Changing a minibinder's interface with the heptose kinase WapQ

A phenylalanine at the end of a run of aromatic loop residues marked the binding site on the target, the eukaryotic-type heptose kinase WapQ from Methylophaga. Nearby helices added positively charged side chains. The binder was a 68-residue miniprotein.

Target sequence, possibly a single domain: MIKEVWSASNTEIATKFLDYCPTLESIFDYQATIISKGTQSEVMRFNIEDTGFYIKRYFRTKGLRSHLGYSRLRMEIRNQQRFLRWGLNAAAVIAYGERYRFTHTLKGALVTLAVNNSSNLEDISRNSPELFKNKAWLSQVIKQVAEMARILHEHRFCHNDLFLRNLLIQQNSDQPKLFLIDCPSGCFWFGTFLSKRKVKDIASLDKHASLYLSRTQRLRFLLYYRQSKRLTKSDKRFIRDVLDYSRRKNG

Starting binder sequence: MRVTVKAKDVKVGDEIVVPNEDGEEVVVKVLAVEFMQEEPDMEYVVFFLPEGFGEINVATNSSIELEV

Predicted structure:
Amino acid sequence: MIKEVWSASNTEIATKFLDYCPTLESIFDYQATIISKGTQSEVMRFNIEDTGFYIKRYFRTKGLRSHLGYSRLRMEIRNQQRFLRWGLNAAAVIAYGERYRFTHTLKGALVTLAVNNSSNLEDISRNSPELFKNKAWLSQVIKQVAEMARILHEHRFCHNDLFLRNLLIQQNSDQPKLFLIDCPSGCFWFGTFLSKRKVKDIASLDKHASLYLSRTQRLRFLLYYRQSKRLTKSDKRFIRDVLDYSRRKNG
Amino acid sequence: MRVTVKAKDVKVGDEIVVPNEDGEEVVVKVLAVEFMQEEPDMEYVVFFLPEGFGEINVATNSSIELEV
Repeated sequence: MIKEVWSASNTEIATKFLDYCPTLESIFDYQATIISKGTQSEVMRFNIEDTGFYIKRYFRTKGLRSHLGYSRLRMEIRNQQRFLRWGLNAAAVIAYGERYRFTHTLKGALVTLAVNNSSNLEDISRNSPELFKNKAWLSQVIKQVAEMARILHEHRFCHNDLFLRNLLIQQNSDQPKLFLIDCPSGCFWFGTFLSKRKVKDIASLDKHASLYLSRTQRLRFLLYYRQSKRLTKSDKRFIRDVLDYSRRKNG
Repeated sequence: MRVTVKAKDVKVGDEIVVPNEDGEEVVVKVLAVEFMQEEPDMEYVVFFLPEGFGEINVATNSSIELEV
């Protein structure tokens, strides 16, 4: 038997969105500019007056995770909601849903509120590289990224995709604000591999950050991440592990 | 009664003790098990758990408590 779920946040914005898109199927009948397209999903922009929304549509998926009821859509929704519950800035979930048979996803959608005046760090590095030379701006970004990573890792959660393209910066005058987006692969780790996965997350950030940050700025990141004023033995061991991971991957 | 086993020895239908998001230990039934190796030194098990928990990843040789 085919079942369908279409759920929305209990907010005025979500109610307004539902007036335009009352069903999951209305999302798939909608003609909009496709922002990004993958093998089994696509992202499009949707606007209602001055309010923007991002809609990620998932098409039929198969695989072990889909058979077990753990579609990429369900994982992404769950992770987005976790970020909000943990007090991180993340794009607000407006609506989501799936059409499914037993545990197989036939189609799905995730709707998030667009963050006004924002760009991801990868696009900023290409289109506005002068911002990476602005020490005051960059110091605020470094602090916020470090604190975000710390909060994730304190929950035993590893993002697995901590790349600059997934770190959204809202430019509100002279105060940048970090938002976390696009985490379908993030998961919990217990036991001995948790430390290695934390190292991998940080090394992923450092791979691109080393192109733009001084050694002192990278150290400042680590002090914020570790909540240390000075490096302890444990901090130095962690730094060594990150650097060793980067060398293995680069060389 | 709680028994300690290695993660690789946990079977579908076993009830394992894990912390929830608040850090409280809860007993959950394992719905499925997947063995993974991402790098030569990283053999781990994925436990698929009931709705609300999702999945967790545990090194194959890590200790896990079963509720029996």

All structures and effects came from comparing computer predictions, and none was measured.

At the start, the binder's fifth strand paired with the backbone of the target's aromatic loop, Phe188 to Phe190, while acidic binder residues formed salt bridges with the helices. Each round began from the best design so far.

Round 1. The loop change p.Phe53Trp was predicted to improve binding. Both residues made a backbone hydrogen bond to target Arg82, but the larger tryptophan also reached target Phe190, probably burying more nonpolar surface. Binder Glu21 meanwhile traded its salt bridge with Arg82 for contacts with target Trp86 and His155. The change was kept.

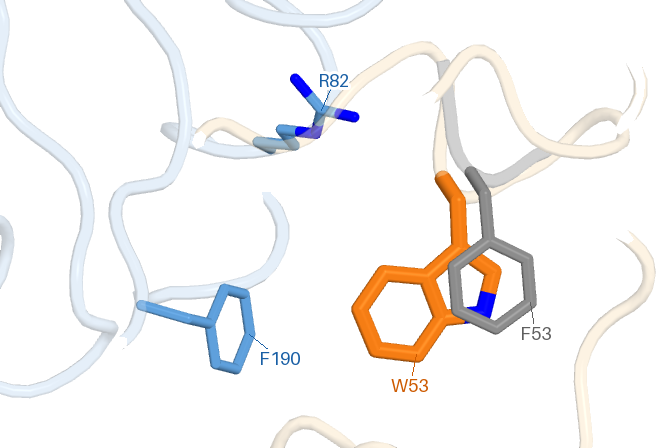
The change p.Phe53Trp, with the old side chain in gray, the new one in orange, and target Arg82 and Phe190 in blue. Throughout, dashed lines are the polar contacts of just the one model drawn; the text counts only contacts that most of the models share.

Round 2. With p.Gly52Pro and p.Thr60Asn, both in loops, predicted affinity increased. Gly52 had only grazed target Arg82, whereas Pro52 hydrogen-bonded to it through the backbone, perhaps because proline stiffened the loop. Position 60 had no lasting target contact in either form, though binder Ser62 gained a hydrogen bond to target Thr192. Both changes were carried forward, their separate effects unknown.

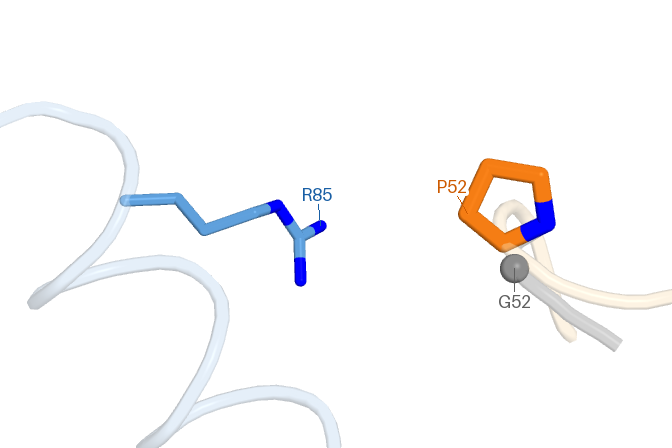
The change p.Gly52Pro, shown with target Arg85.

Round 3. The design carrying p.Phe48Asn and p.Asn57Leu was predicted to bind far more weakly. On the fourth strand, Asn48 replaced packing against target Arg65 and Tyr70 with a hydrogen bond to the backbone of target Leu68. On the fifth, Leu57 preserved the strand pairing but lacked the amide with which asparagine had bonded to the backbone of target Phe188. Either loss could have mattered, and both changes were dropped.

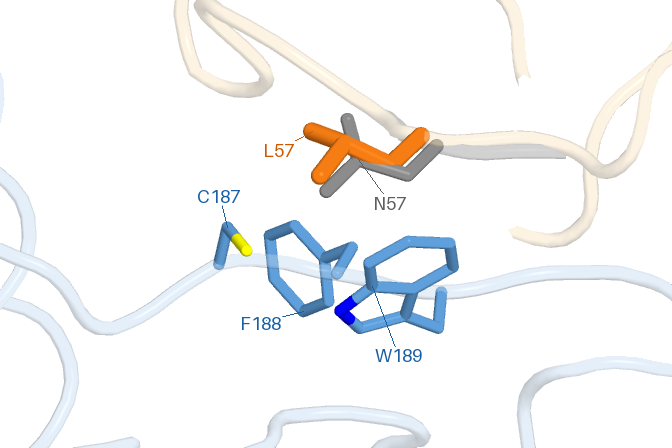
The change p.Asn57Leu beside target Cys187, Phe188 and Trp189.

Round 4. Together, p.Leu49Ala and p.Glu51Asn were expected to reduce affinity. Position 49 retained its backbone hydrogen bond to target Tyr70, but loop residue 51 went from a salt bridge with target Arg78 to a neutral hydrogen bond. The lost charge was a plausible cause, as was poorer packing within the binder around the smaller alanine. Neither was kept.

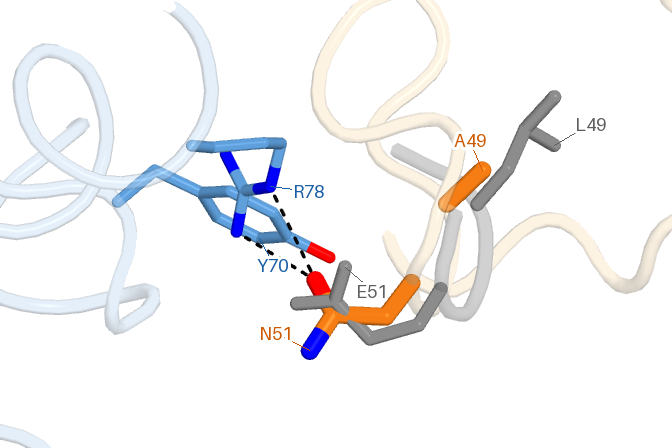
The changes p.Leu49Ala and p.Glu51Asn with target Tyr70 and Arg78.

Round 5. Combining p.Glu39Phe and p.Asn57Glu was predicted to be severely damaging. Glu39, on the third strand, had held no stable target contact, while Asn57 had bonded to the aromatic loop. The variant could not be placed reliably on the target, so its contacts offered no explanation, and it was discarded.

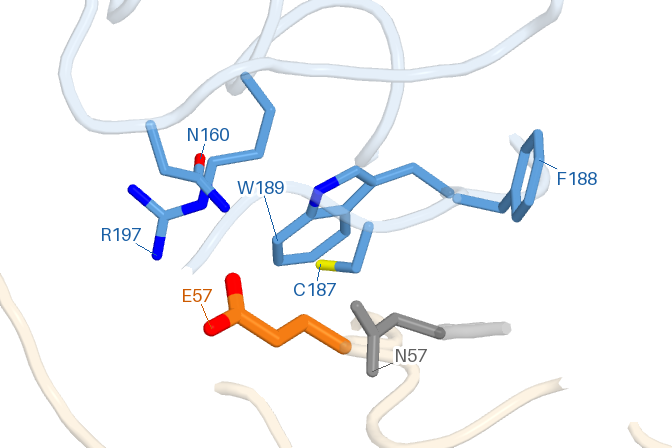
The change p.Asn57Glu with target residues including Cys187, Phe188 and Trp189.

Round 6. After p.Pro52Met and p.Asn57Leu, predicted affinity decreased sharply. Met52 lost the backbone hydrogen bond to target Arg82, and binder Glu51 lost its salt bridge with target Arg78. Leu57 again rested against target Cys187 and Trp189 without a side-chain bond to Phe188. The pair was rejected.

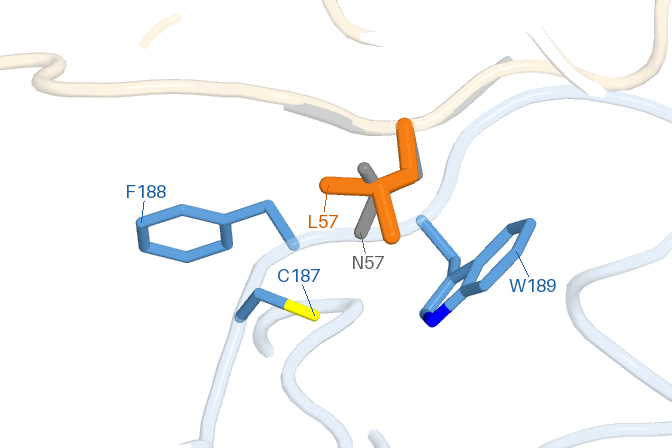
The change p.Asn57Leu near target Cys187, Phe188 and Trp189.

Round 7. The pair p.Glu34Pro and p.Asn57His was predicted to impair binding greatly. Pro34 made closer contact with target Leu64, but proline often distorts strands, and binder Glu38, on the same strand, lost its salt bridge with target Arg197. Histidine, although polar, did not reproduce asparagine's side-chain bond to target Phe188. Neither change was retained.

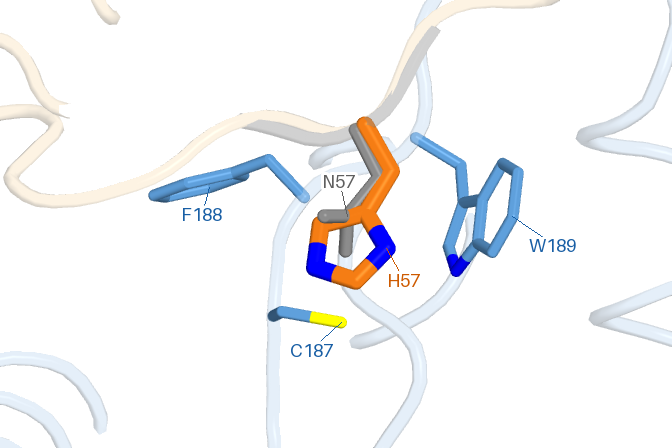
The change p.Asn57His alongside target Cys187, Phe188 and Trp189.

Round 8. Introducing p.Leu31Tyr and p.Ala59Met was expected to reduce affinity substantially. Leu31 had brushed target Tyr70, and Tyr31 found no stable partner. Met59 touched target Trp189 as well as Phe193, but binder Tyr44 lost contact with Phe193 and binder Asp41 with target Lys196. Methionine may have crowded this patch. Both changes were set aside.

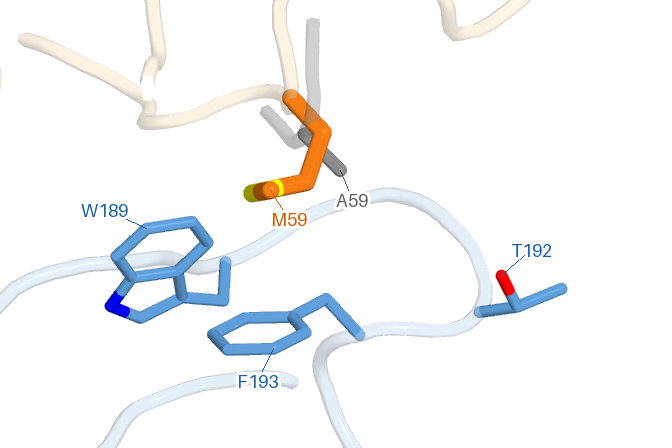
The change p.Ala59Met with target Trp189, Thr192 and Phe193.

Round 9. With p.Ile56Leu, the design was predicted to bind more weakly. Either side chain lay against target Phe188 and Phe190, yet neighboring binder Asn57 lost its side-chain hydrogen bond. Beta-branched isoleucine favors strand geometry and may have held that neighbor in position. Isoleucine stayed.

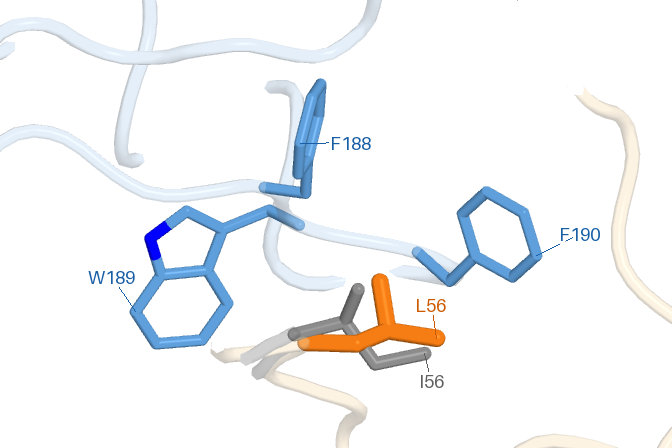
The change p.Ile56Leu beside target Phe188, Trp189 and Phe190.

Round 10. The loop change p.Asp41Ser left predicted affinity about the same. Serine gave up the salt bridge with target Lys196 and only skimmed target Phe193, suggesting that this charge pair contributed little. The best design so far remained in place.

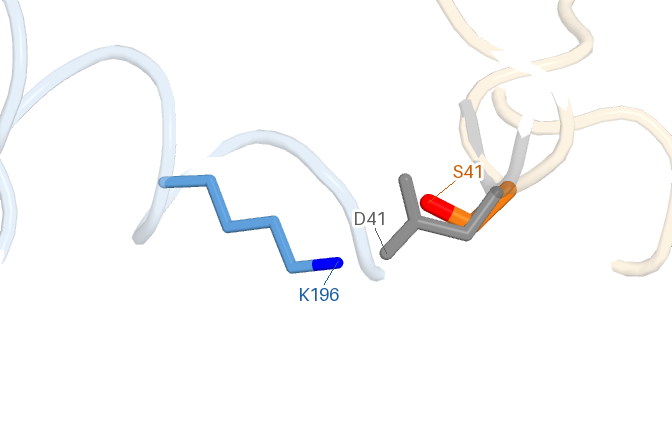
The change p.Asp41Ser and target Lys196.

Round 11. Pairing p.Phe48Asp with p.Ala59Gly was predicted to be advantageous. Asp48 stayed against target Tyr70 and added a hydrogen bond to it, while binder Val46 took over the packing against target Arg65. Gly59 had less contact with target Phe193 than alanine did, and binder Glu39 gained a salt bridge with target Lys196. The new polar contacts may have outweighed the losses, but neither change was tested alone. Both were kept.

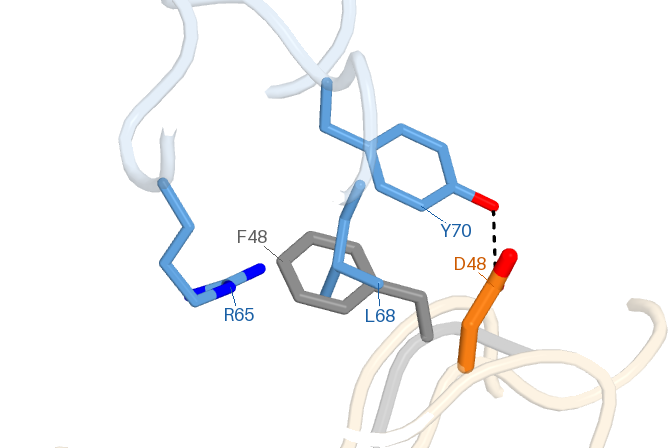
The change p.Phe48Asp among target Arg65, Leu68 and Tyr70.

Round 12. On its own, p.Asn57Trp caused a large decrease in predicted affinity. Tryptophan maintained the strand pairing and spread across target Arg65, Cys187 and Trp189, but lost the side-chain bond to Phe188. Extra packing apparently could not replace a small, well-placed amide, and asparagine stayed.

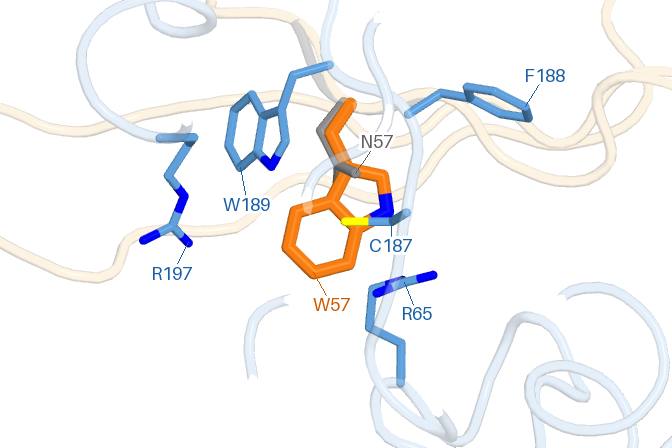
The change p.Asn57Trp with target residues including Arg65, Cys187, Phe188 and Trp189.

Round 13. The changes p.Glu55Tyr and p.Asn57Ile were predicted to impair binding. On the fifth strand, Tyr55 exchanged a salt bridge with target Arg65 for added packing against target Met75 and Cys187. Ile57 could not hydrogen-bond through its side chain. The setback was milder than in other rounds involving position 57, possibly because tyrosine compensated in part. Both were dropped.

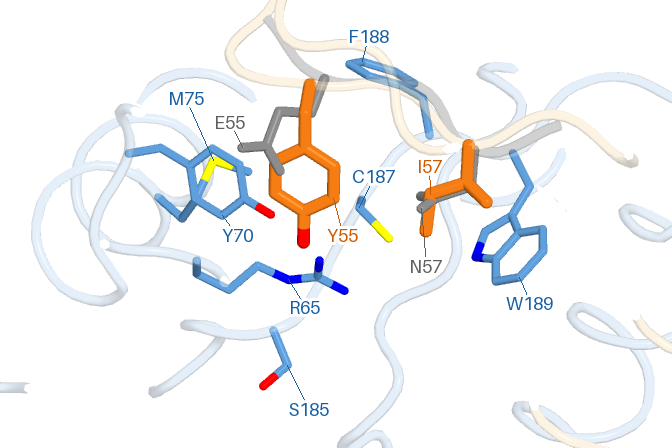
The changes p.Glu55Tyr and p.Asn57Ile with target residues including Arg65, Met75, Cys187 and Phe188.

Round 14. The second-strand change p.Pro19Tyr was expected to reduce affinity steeply. Proline had nestled against target Arg156 and Phe190, whereas tyrosine made no persistent contact, and binder Glu39 lost its salt bridges with target Lys196 and Lys249. The larger ring probably did not fit, and proline was retained.

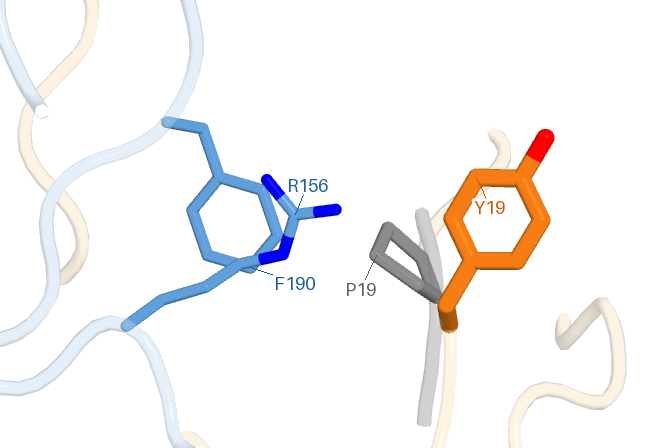
The change p.Pro19Tyr with target Arg156 and Phe190.

Round 15. Together, p.Glu38Asp and p.Gly54Leu were predicted to be tolerated, with no clear gain. The shorter acid still paired with target Arg197. Loop residue Leu54 lay against target Tyr70, Met75 and Arg78, where glycine had made little contact. The added contacts did not explain the flat result, and neither change was adopted.

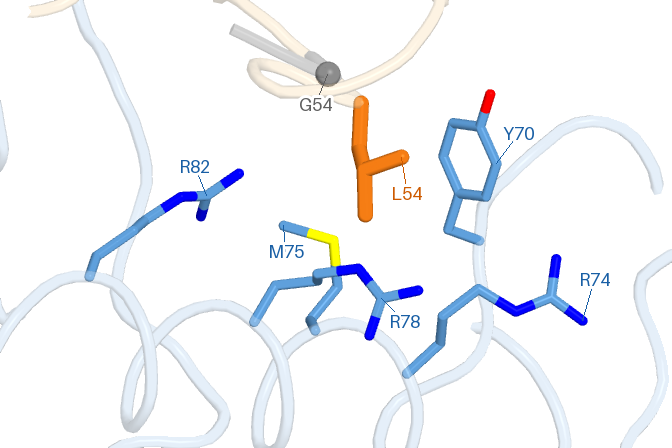
The change p.Gly54Leu with target residues including Tyr70, Met75 and Arg78.

Round 16. With the loop changes p.Gly54Ala and p.Ser62Asp, the design was predicted to bind more tightly. Alanine settled against target Tyr70 and Arg78. Asp62 preserved serine's hydrogen bonding to target Thr192 and added packing against Gly191 and Thr192. A closer fit at either end of the fifth strand could have been responsible, and both changes were kept.

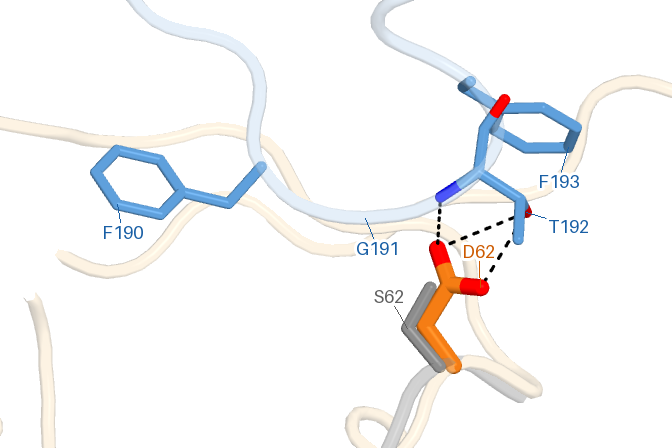
The change p.Ser62Asp beside target Phe190, Gly191, Thr192 and Phe193.

The best design overall came from round 16 and carried p.Phe48Asp, p.Gly52Pro, p.Phe53Trp, p.Gly54Ala, p.Ala59Gly, p.Thr60Asn and p.Ser62Asp. Its interface was modelled with confidence, and its predicted affinity was far above that of the start.

Final binder sequence: MRVTVKAKDVKVGDEIVVPNEDGEEVVVKVLAVEFMQEEPDMEYVVFDLPEPWAEINVGNNDSIELEV

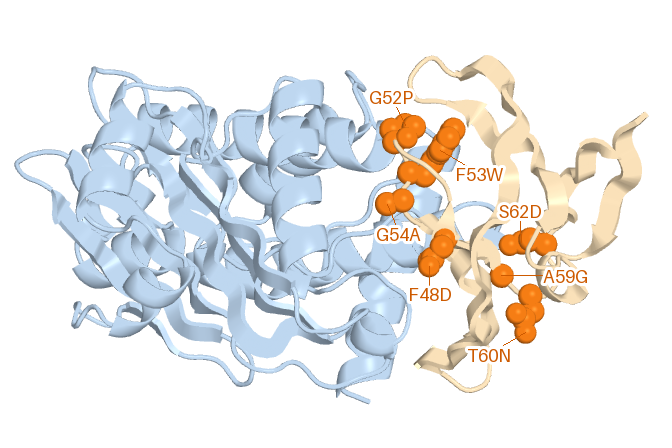
The final complex, with the target in pale blue, the binder in pale orange, and side chains differing from the start as orange spheres.

Against this target, the predictions favored a binder strand paired with the aromatic loop, carrying beta-branched Ile56 and the small amide of Asn57, with compact Pro19 against target Phe190. Binder Met42 and Tyr44 covered target Trp189 and Phe193, though neither was varied. Around this core, the favored designs kept acids at binder positions 51 and 55, facing target Arg78 and Arg65, while the acid at 41 appeared dispensable. They also carried tryptophan at 53 and, on the evidence of paired changes only, proline at 52, small residues at 54 and 59, and aspartates at 48 and 62. The predictions argued against replacing Asn57, disturbing its hydrogen bond from next door, or adding bulk at 19 and possibly 59.